Swapping side chains on a minibinder for 2-oxoglutarate dehydrogenase E1

The target is 2-oxoglutarate dehydrogenase E1 from Bacillales, possibly just one domain of it: MKVLSIMQPWAMLIVLGVKQFETRSWSTKHRGQLAIHSSKKIDKFACRQEPICSLLAKHGYTAKNLPIGVILATSHLSDCIKVILDTGASARLDDGRLVTGIEYYFGNFSEGRLAWEIQHIKKLDKYIPAKGQLGLWNHTIAASCGTSVRALNESL

The starting design is a 93-residue helical minibinder: NERKRMVEAMRRLKELAKKYVKELGIKELDSQLGAFMEMEEMMLNRDFGAKNPLAKRVKEETRKLVERVQNDPSKTFDDFLREFMEMVKRVAQ

Structure prediction before any mutation:
């Protein structure tokens, strides 16, 4: 399964369903299943800002307890859409959509970046420890085909 | 001065990305290019600043090059790295 590593709190905001676009300076031809991985990095400044602080607290999260270094959820990558205009308060995507409000606040929608549209979030019952990689990387998310694969990942 | 710094920083990026891809056994071109773009953004923001005009130009031209390489089945990551350095030298002249 393809995996994208995302810094906290942005990874959790996606998993909670309040952030639907992850922006990157690059695109992919991949569509379909996408696992959401929280990197070991936390944007502590963002965690203290409203409405992020209150949204996280509503679900029992702070900068201190946000899960890191784990696969949090599976999802569906439906599109990667170029940002063609950024006004500083809103952004227009190449497919005609306008990004405003909280979604705009939760991302970097600078012109030329790609908005990765993430849908159908399914939070895992148990988070899977995994060492993050740059870009779009592969991980075997097996239910229980063998304990050796899961045990190896947990020891890394 | 800044132009020379850019060329040297991007030469370093090229070597680091080549090493990273090889050591992790990343074989898919999209995955190789994605890792490269993330490394480029981190290095440019750290060393030049997110709003630096030359860094912005290099990021934009890199994005265009990535798109061309992804749409050309004959291109490899090594081809991309070579063309990247040619582009950086042209942009930073």
């Amino acid at each position: 399964m393809k995996v994208l590593s995302i810094m906290q709190p942005w990874a959790m905001l996606i998993v909670l369903g309040v952030k639907q676009f992850e922006t990157r300076s690059w695109s992919t031809k991949h569509r379909g299943q996408l696992a959401i991985h929280s990197s070991k990095k936390i944007d502590k400044f963002a965690c203290r800002q409203e409405p992020i602080c209150s949204l996280l607290a509503k679900h029992g999260y702070t900068a201190k307890n946000l899960p890191i270094g784990v696969i949090l959820a599976t999802s569906h990558l439906s599109d990667c859409i170029k940002v063609i205009l950024d006004t500083g308060a809103s952004a227009r995507l190449d497919d005609g959509r306008l990004v405003t409000g909280i979604e705009y606040y939760f991302g970097n929608f600078s012109e030329g970046r790609l908005a990765w549209e993430i849908q159908h979030i399914k939070k895992l019952d148990k988070y899977i420890p995994a060492k993050g990689q740059l870009g779009l990387w592969n991980h075997t998310i097996a239910a229980s085909c063998g304990t050796s694969v899961r045990a190896l990942n947990e020891s890394l | 001065n800044e132009r020379k710094r850019m060329v040297e920083a991007m030469r370093r990026l090229k070597e680091l990305a080549k090493k990273y891809v090889k050591e992790l056994g990343i074989k898919e071109l999209d995955s190789q290019l994605g890792a490269f773009m993330e490394m480029e953004e981190m290095m440019l923001n750290r060393d030049f600043g997110a709003k630096n005009p030359l860094a912005k130009r290099v990021k934009e031209e890199t994005r265009k090059l990535v798109e061309r390489v992804q749409n050309d089945p004959s291109k490899t990551f090594d081809d991309f790295l070579r063309e990247f350095m040619e582009m950086v030298k042209r942009v930073a002249q």

The site includes two stretches of the target, R24 to K29 and Q133 to W137, along with K2, K82, G112 and R113. The binder's second helix supplies most of the starting contacts, with the first and third helices and a loop adding others. All structures and outcomes here come from computation, with nothing measured in the lab. Swaps are always in the binder, and each variant is built on and compared with the current lead, which begins as the starting design.

1. Should E28->Q with E41->V be avoided? Prediction: yes, binding drops. Binder E28, in a loop, forms a salt bridge with target K2, which glutamine reduces to a hydrogen bond. On the second helix, valine gives up E41's hydrogen bond to target S25 and its salt bridge with target R113. Binder M42 also loses touch with target L134. Removing acids that face positive residues is a likely cause, though the cost can't be divided between the swaps.

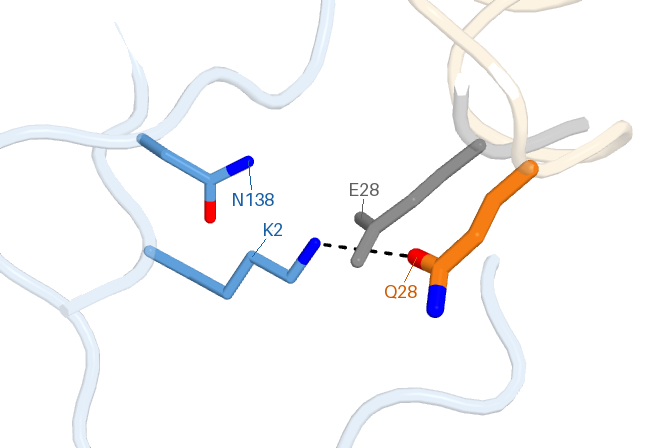
E28->Q near target K2 and N138, with the old side chain in gray, the new one in orange and target residues in blue. Here and below, any dashes link polar atoms that lie close in one sampled model; the text follows the consensus of the predictions, so the two can differ.

2. Do E38->F and E41->Q make the binder stick better? Prediction: no, they make binding much worse. Binder E38 sits mid-interface on the second helix, pairing with target R24, hydrogen bonding to target W26 and the G135 backbone, and resting against W26 and L134. Phenylalanine can't supply those polar bonds, and glutamine at 41 has no charge to offer target R113. The variant can't be placed reliably on the target, so its own contacts are unknown.

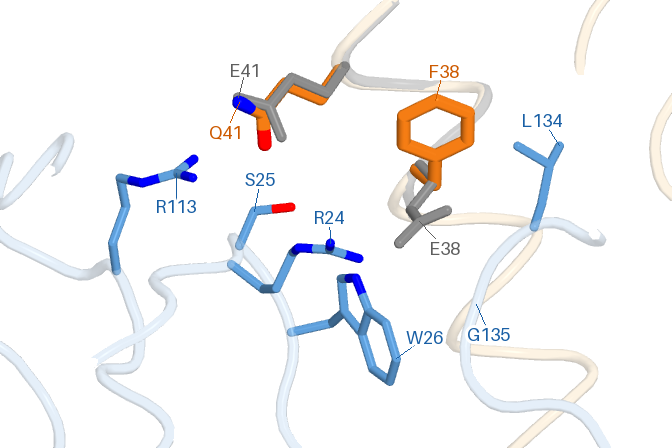
E38->F and E41->Q laid onto the earlier design's pose, with target R24, S25, W26, R113, L134 and G135.

3. How do M37->Q and N71->Q change affinity? Prediction: they probably lower it sharply. Binder M37 lies against target S25 and W26, while N71, on the third helix, only grazes target K29. No trustworthy binding arrangement emerges. Putting a polar amide where methionine meets a tryptophan is the more obvious suspect, but neither swap is tried alone.

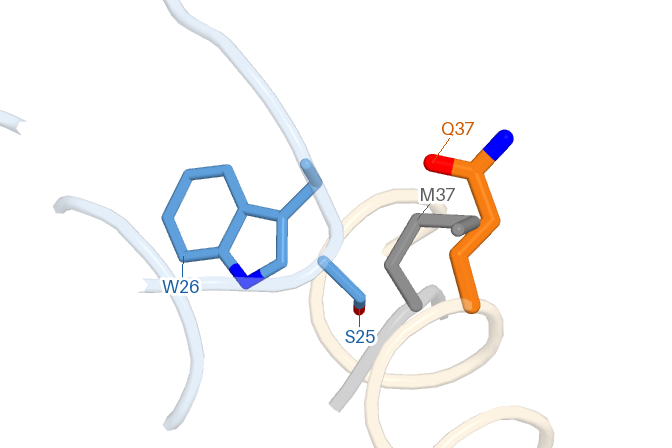
M37->Q beside target S25 and W26.

4. Do E38->D, E40->Q and N71->E give better affinity than the current lead has? Prediction: yes, better affinity. Aspartate keeps everything glutamate did with target R24, W26, L134 and G135. Binder position 40 has no lasting target contact before or after, and position 71 loses its faint brush with target K29. A shorter acid may hold the same bonds with less flexibility to give up, but the contacts don't explain the gain. All three swaps carry forward.

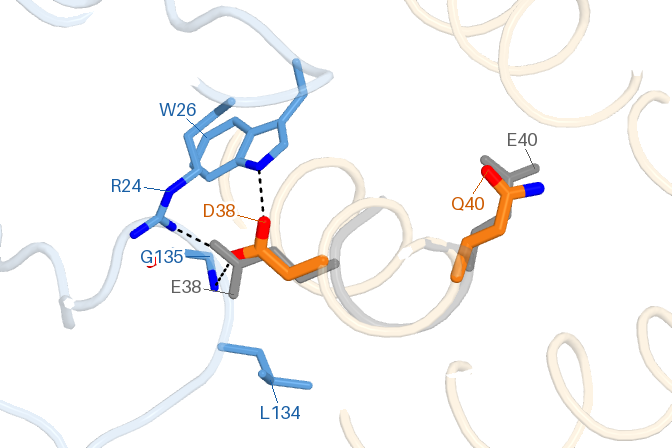
E38->D and E40->Q, with target R24, W26, L134 and G135.

5. Does the variant with S31->N, A35->F and D38->G bind more tightly? Prediction: no, binding is far weaker. All three positions are on the second helix. In the current lead, S31 hydrogen bonds to the backbone of target L136, A35 sits against target L134, and D38 pairs with target R24. The variant finds no dependable fit. Glycine removes the acid and tends to loosen helices, while the larger side chains may crowd the target.

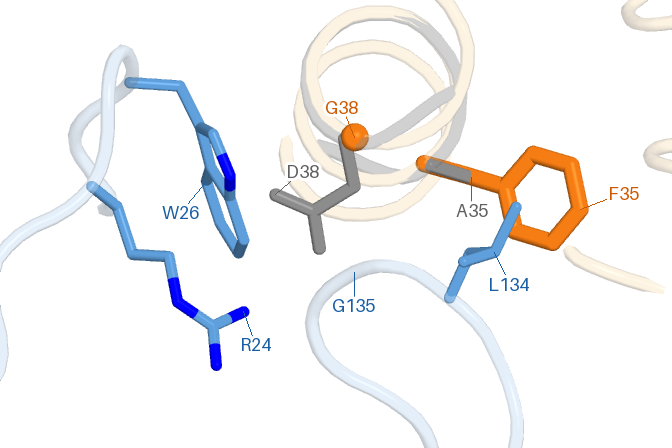
D38->G and A35->F laid onto the earlier design's pose, with target R24, W26, L134 and G135.

6. Is the variant with D38->V and R63->Q a better or worse binder to order? Prediction: much worse. Valine still touches target W26 and L134, but the salt bridge with R24 and the hydrogen bonds to W26 and G135 disappear. On the third helix, glutamine keeps R63's hydrogen bond to the target G112 backbone without nestling against that residue. Binder M37 also slips off target S25. The result suggests that nonpolar contact alone is too little at 38.

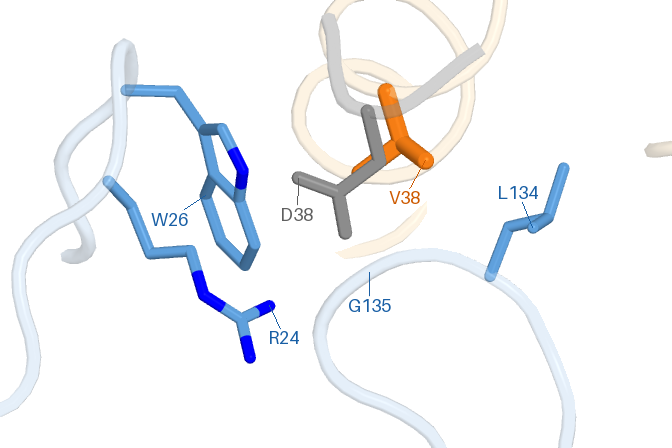
D38->V among target R24, W26, L134 and G135.

7. Are L24->N and E67->Y swaps to avoid? Prediction: yes, binding falls. Binder L24, on the first helix, leans on target Q133, which asparagine hardly reaches. Tyrosine at 67, on the third helix, gives up a salt bridge with target K82 and finds no replacement. Binder E71 picks up a salt bridge with target K29, apparently too little to cover the losses.

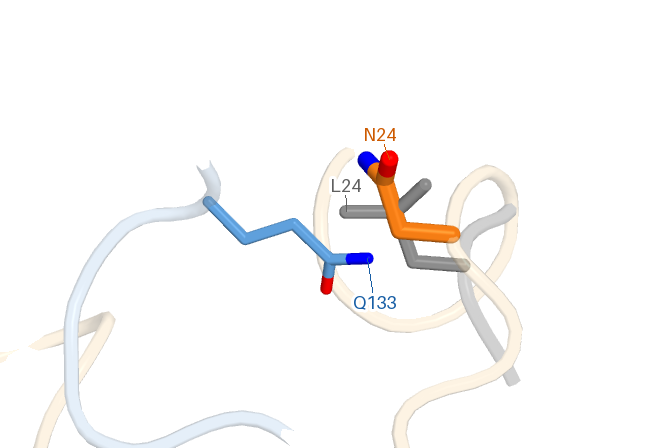
L24->N next to target Q133.

8. Do D38->Q and R63->Y help the binder hold on? Prediction: no, they make binding worse. Glutamine keeps contact with target L134 and the hydrogen bond to the G135 backbone, but loses R24 and W26. Tyrosine at 63 leaves target G112 to lie against W26, S27 and L114. Binder D30 gains a hydrogen bond to target T28, while binder L24, E67 and Q70 lose their holds on target Q133, K82 and S27. The new aromatic contact seems not to repay the lost bonds.

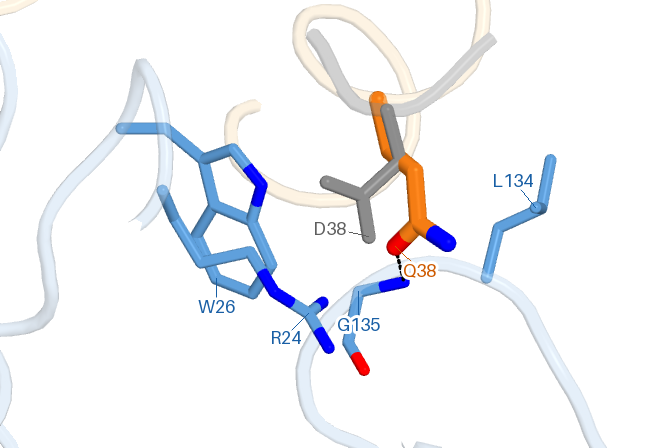
D38->Q with target R24, W26, L134 and G135.

9. What do E28->I, D30->Q and Q70->S do to affinity? Prediction: they probably lower it a great deal. In the current lead, E28 pairs with target K2, D30 hydrogen bonds to the target K29 backbone, and Q70 bonds to the S27 backbone and, through its own backbone, to K29. The variant has no reliably modelled position. Losing two acids near lysines and shortening Q70 could each contribute.

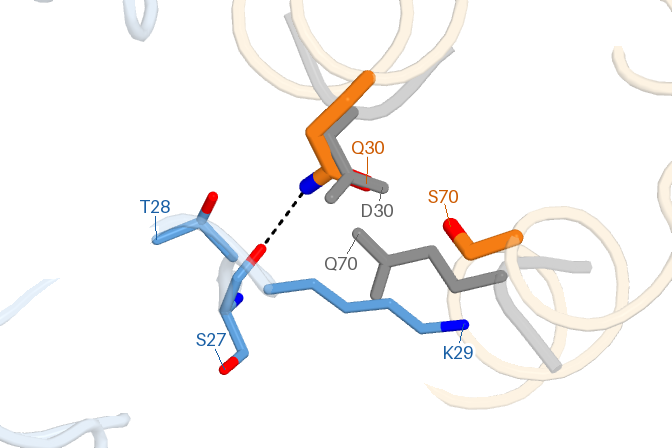
D30->Q and Q70->S near target S27, T28 and K29.

10. Do V58->I and K59->M beat the current lead on affinity? Prediction: yes, affinity improves. Neither third-helix residue has a persistent target contact beforehand, and afterward M59 just skims target S25. The contacts say little about why this works. Isoleucine may fill out the binder's own packing, or dropping a lysine may ease the approach to a site rich in positive charge. Both swaps are kept.

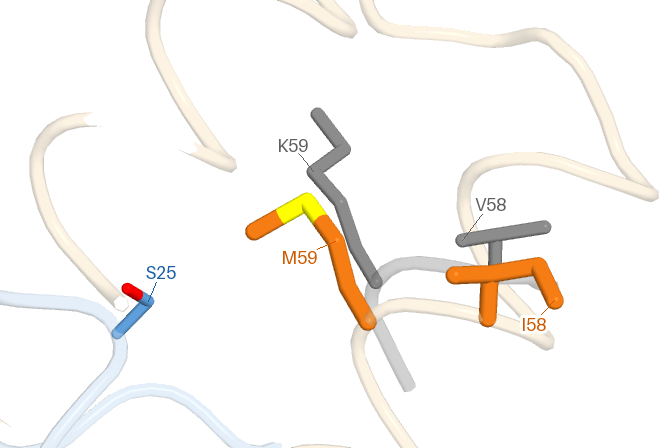
K59->M and V58->I, with target S25.

11. Does the variant with D30->E and E41->I bind more tightly? Prediction: no, it is much weaker. Binder D30, at the start of the second helix, only brushes target T28, K29 and H30 in this lead, and the longer glutamate reaches far enough to hydrogen bond to T28 and the K29 backbone. Isoleucine, however, loses E41's bonds to target S25 and R113. Binder E67 and Q70 let go of target K82 and S27, and binder R63 ends up near the like-charged K82. Losing the acid at 41 is the likelier problem.

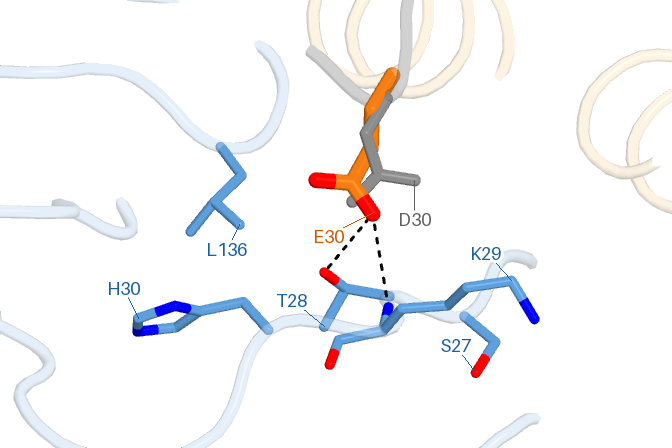
D30->E with target S27, T28, K29, H30 and L136.

12. Would the variant with A35->I and D38->E be a better or worse order than the current lead? Prediction: worse, with a steep drop in binding. Isoleucine touches target L134 as alanine does, and glutamate keeps the same partners as aspartate. The only loss is binder L24's contact with target Q133, so the contacts hardly account for the size of the fall. A branched side chain may be too bulky at 35, though the return to glutamate could share the blame.

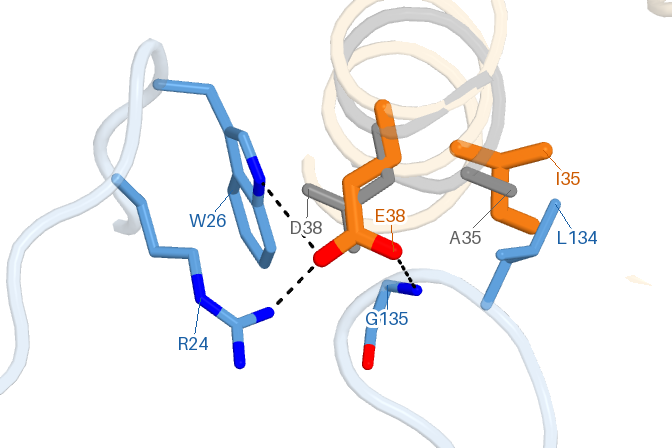
D38->E and A35->I with target R24, W26, L134 and G135.

13. Should a designer steer clear of A35->L with E41->Y? Prediction: yes, binding drops heavily. Leucine still meets target L134, but binder Y20 loses both its contact with that residue and its hydrogen bond to the backbone there, and binder L24 leaves target Q133. Extra bulk at 35 may be pushing the first helix away. Tyrosine at 41 hydrogen bonds to target N108 and rests on R113, giving up the salt bridge and the bond to S25. Binder R63 again comes close to target K82.

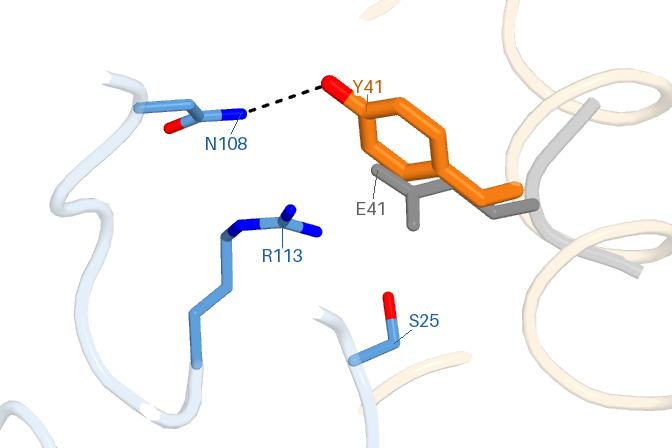
E41->Y with target S25, N108 and R113.

14. Do E41->Y, R63->H and Q70->N make the binder stick better? Prediction: no, binding is far worse. Tyrosine makes the same trade as before, this time with A35 intact. Histidine leaves R63's partners, target S25 and G112, for W26 and L114. The shorter asparagine loses Q70's hydrogen bonds to target S27 and K29, and binder E67 parts from target K82. The third helix sheds much of its polar attachment, which plausibly adds to the loss at 41.

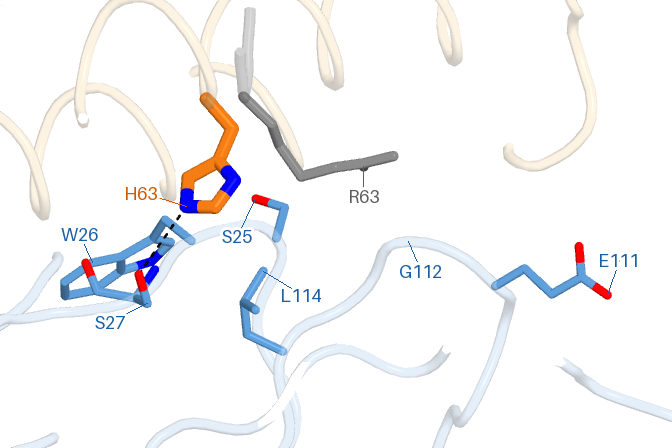
R63->H with target S25, W26, S27, E111, G112 and L114.

15. How do Y20->T and D38->N affect affinity? Prediction: they probably cut it severely. Binder Y20 reaches from the first helix to lie against target L134 and hydrogen bond to its backbone, a distance threonine is unlikely to span. Asparagine has nearly aspartate's shape but no charge for target R24. The variant's placement is too uncertain to read contacts from, and either swap could be responsible.

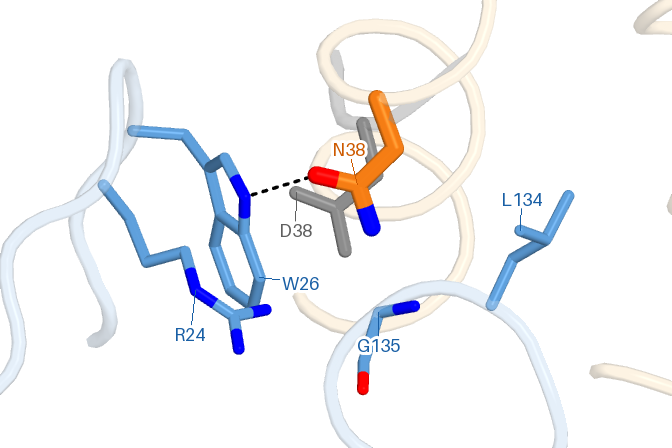
D38->N with target R24, W26, L134 and G135.

16. Do I26->Y and V91->L give better affinity than the current lead has? Prediction: yes, affinity rises. Binder I26, in the loop after the first helix, makes no regular contact with the target. Tyrosine there hydrogen bonds to target Q133 and the L134 backbone. Position 91, on the fourth helix, stays clear of the target with either side chain. The new bonds are the natural explanation, although leucine could help within the binder. Both swaps join the current lead.

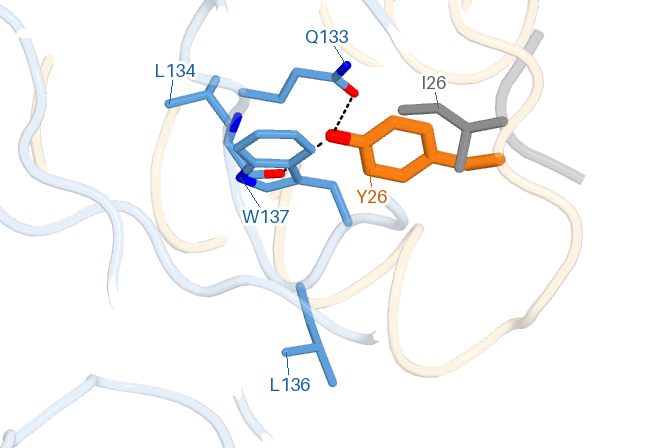
I26->Y with target Q133, L134, L136 and W137.

17. Does the variant with L24->V and E28->M bind more tightly? Prediction: no, binding is much weaker. The shorter valine scarcely reaches target Q133, and methionine gives up the salt bridge with target K2. Binder Y26 gains contact with target W137, but binder D30, S31 and Q70 lose their hydrogen bonds to the backbone of target K29, L136 and S27. Weakening this corner seems to unsettle the rest of the interface.

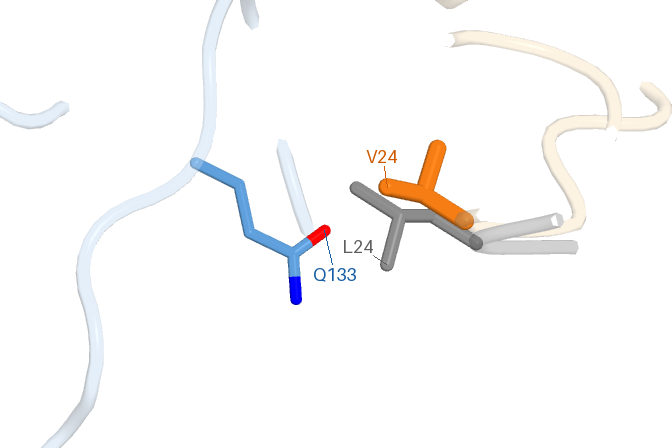
L24->V next to target Q133.

18. Is the variant with L24->Y and D30->E a better or worse one to order? Prediction: neither, it binds about the same. Tyrosine keeps the contact with target Q133 and also touches and hydrogen bonds to target K131. Glutamate retains the bond to the target K29 backbone and adds one to T28, while binder Q70 loses its bond to target S27. Gains and losses may cancel, and the current lead stays. This tolerance of D30->E also points toward E41->I as the trouble in variant 11.

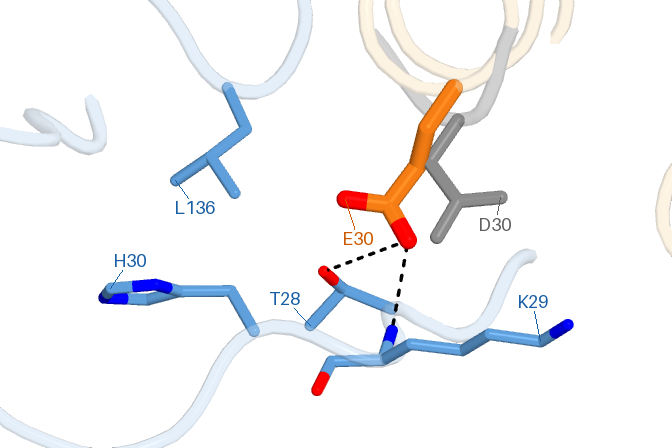
D30->E with target T28, K29, H30 and L136.

The best design is variant 16, which carries I26->Y, E38->D, E40->Q, V58->I, K59->M, N71->E and V91->L. It has a confidently modelled interface and is predicted to bind far better than the starting design.

Its sequence is: NERKRMVEAMRRLKELAKKYVKELGYKELDSQLGAFMDMQEMMLNRDFGAKNPLAKRIMEETRKLVERVQEDPSKTFDDFLREFMEMVKRLAQ

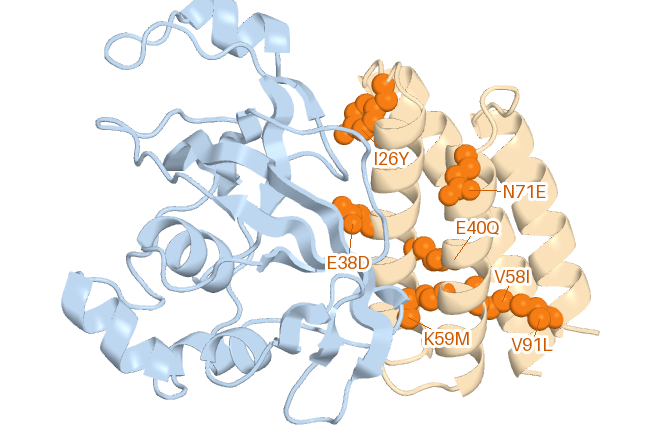
The final complex, with the target in pale blue, the binder in pale orange and the side chains that differ from the start as orange spheres.

So what does this target want? The predictions favor acids facing its positive residues: binder D38 at target R24, E41 at R113, E28 at K2 and E67 at K82. Position 38 is the hub, also bonding to target W26 and G135, and the best design uses aspartate there. Every variant that removes one of these acids fares worse, though always alongside other swaps.

Around target Q133 and L134, the predictions favor tyrosines at binder positions 20 and 26 that can hydrogen bond to the backbone, a small alanine at 35, methionine at 39, and leucine at 24, where tyrosine also appears tolerable. Binder M37 covers target S25 and W26, while D30, S31, R63 and Q70 supply hydrogen bonds to the target's backbone. The changes to avoid, on these computed results, are neutralizing the paired acids, adding bulk at 35, and shortening the side chains at 20, 24, 63 or 70.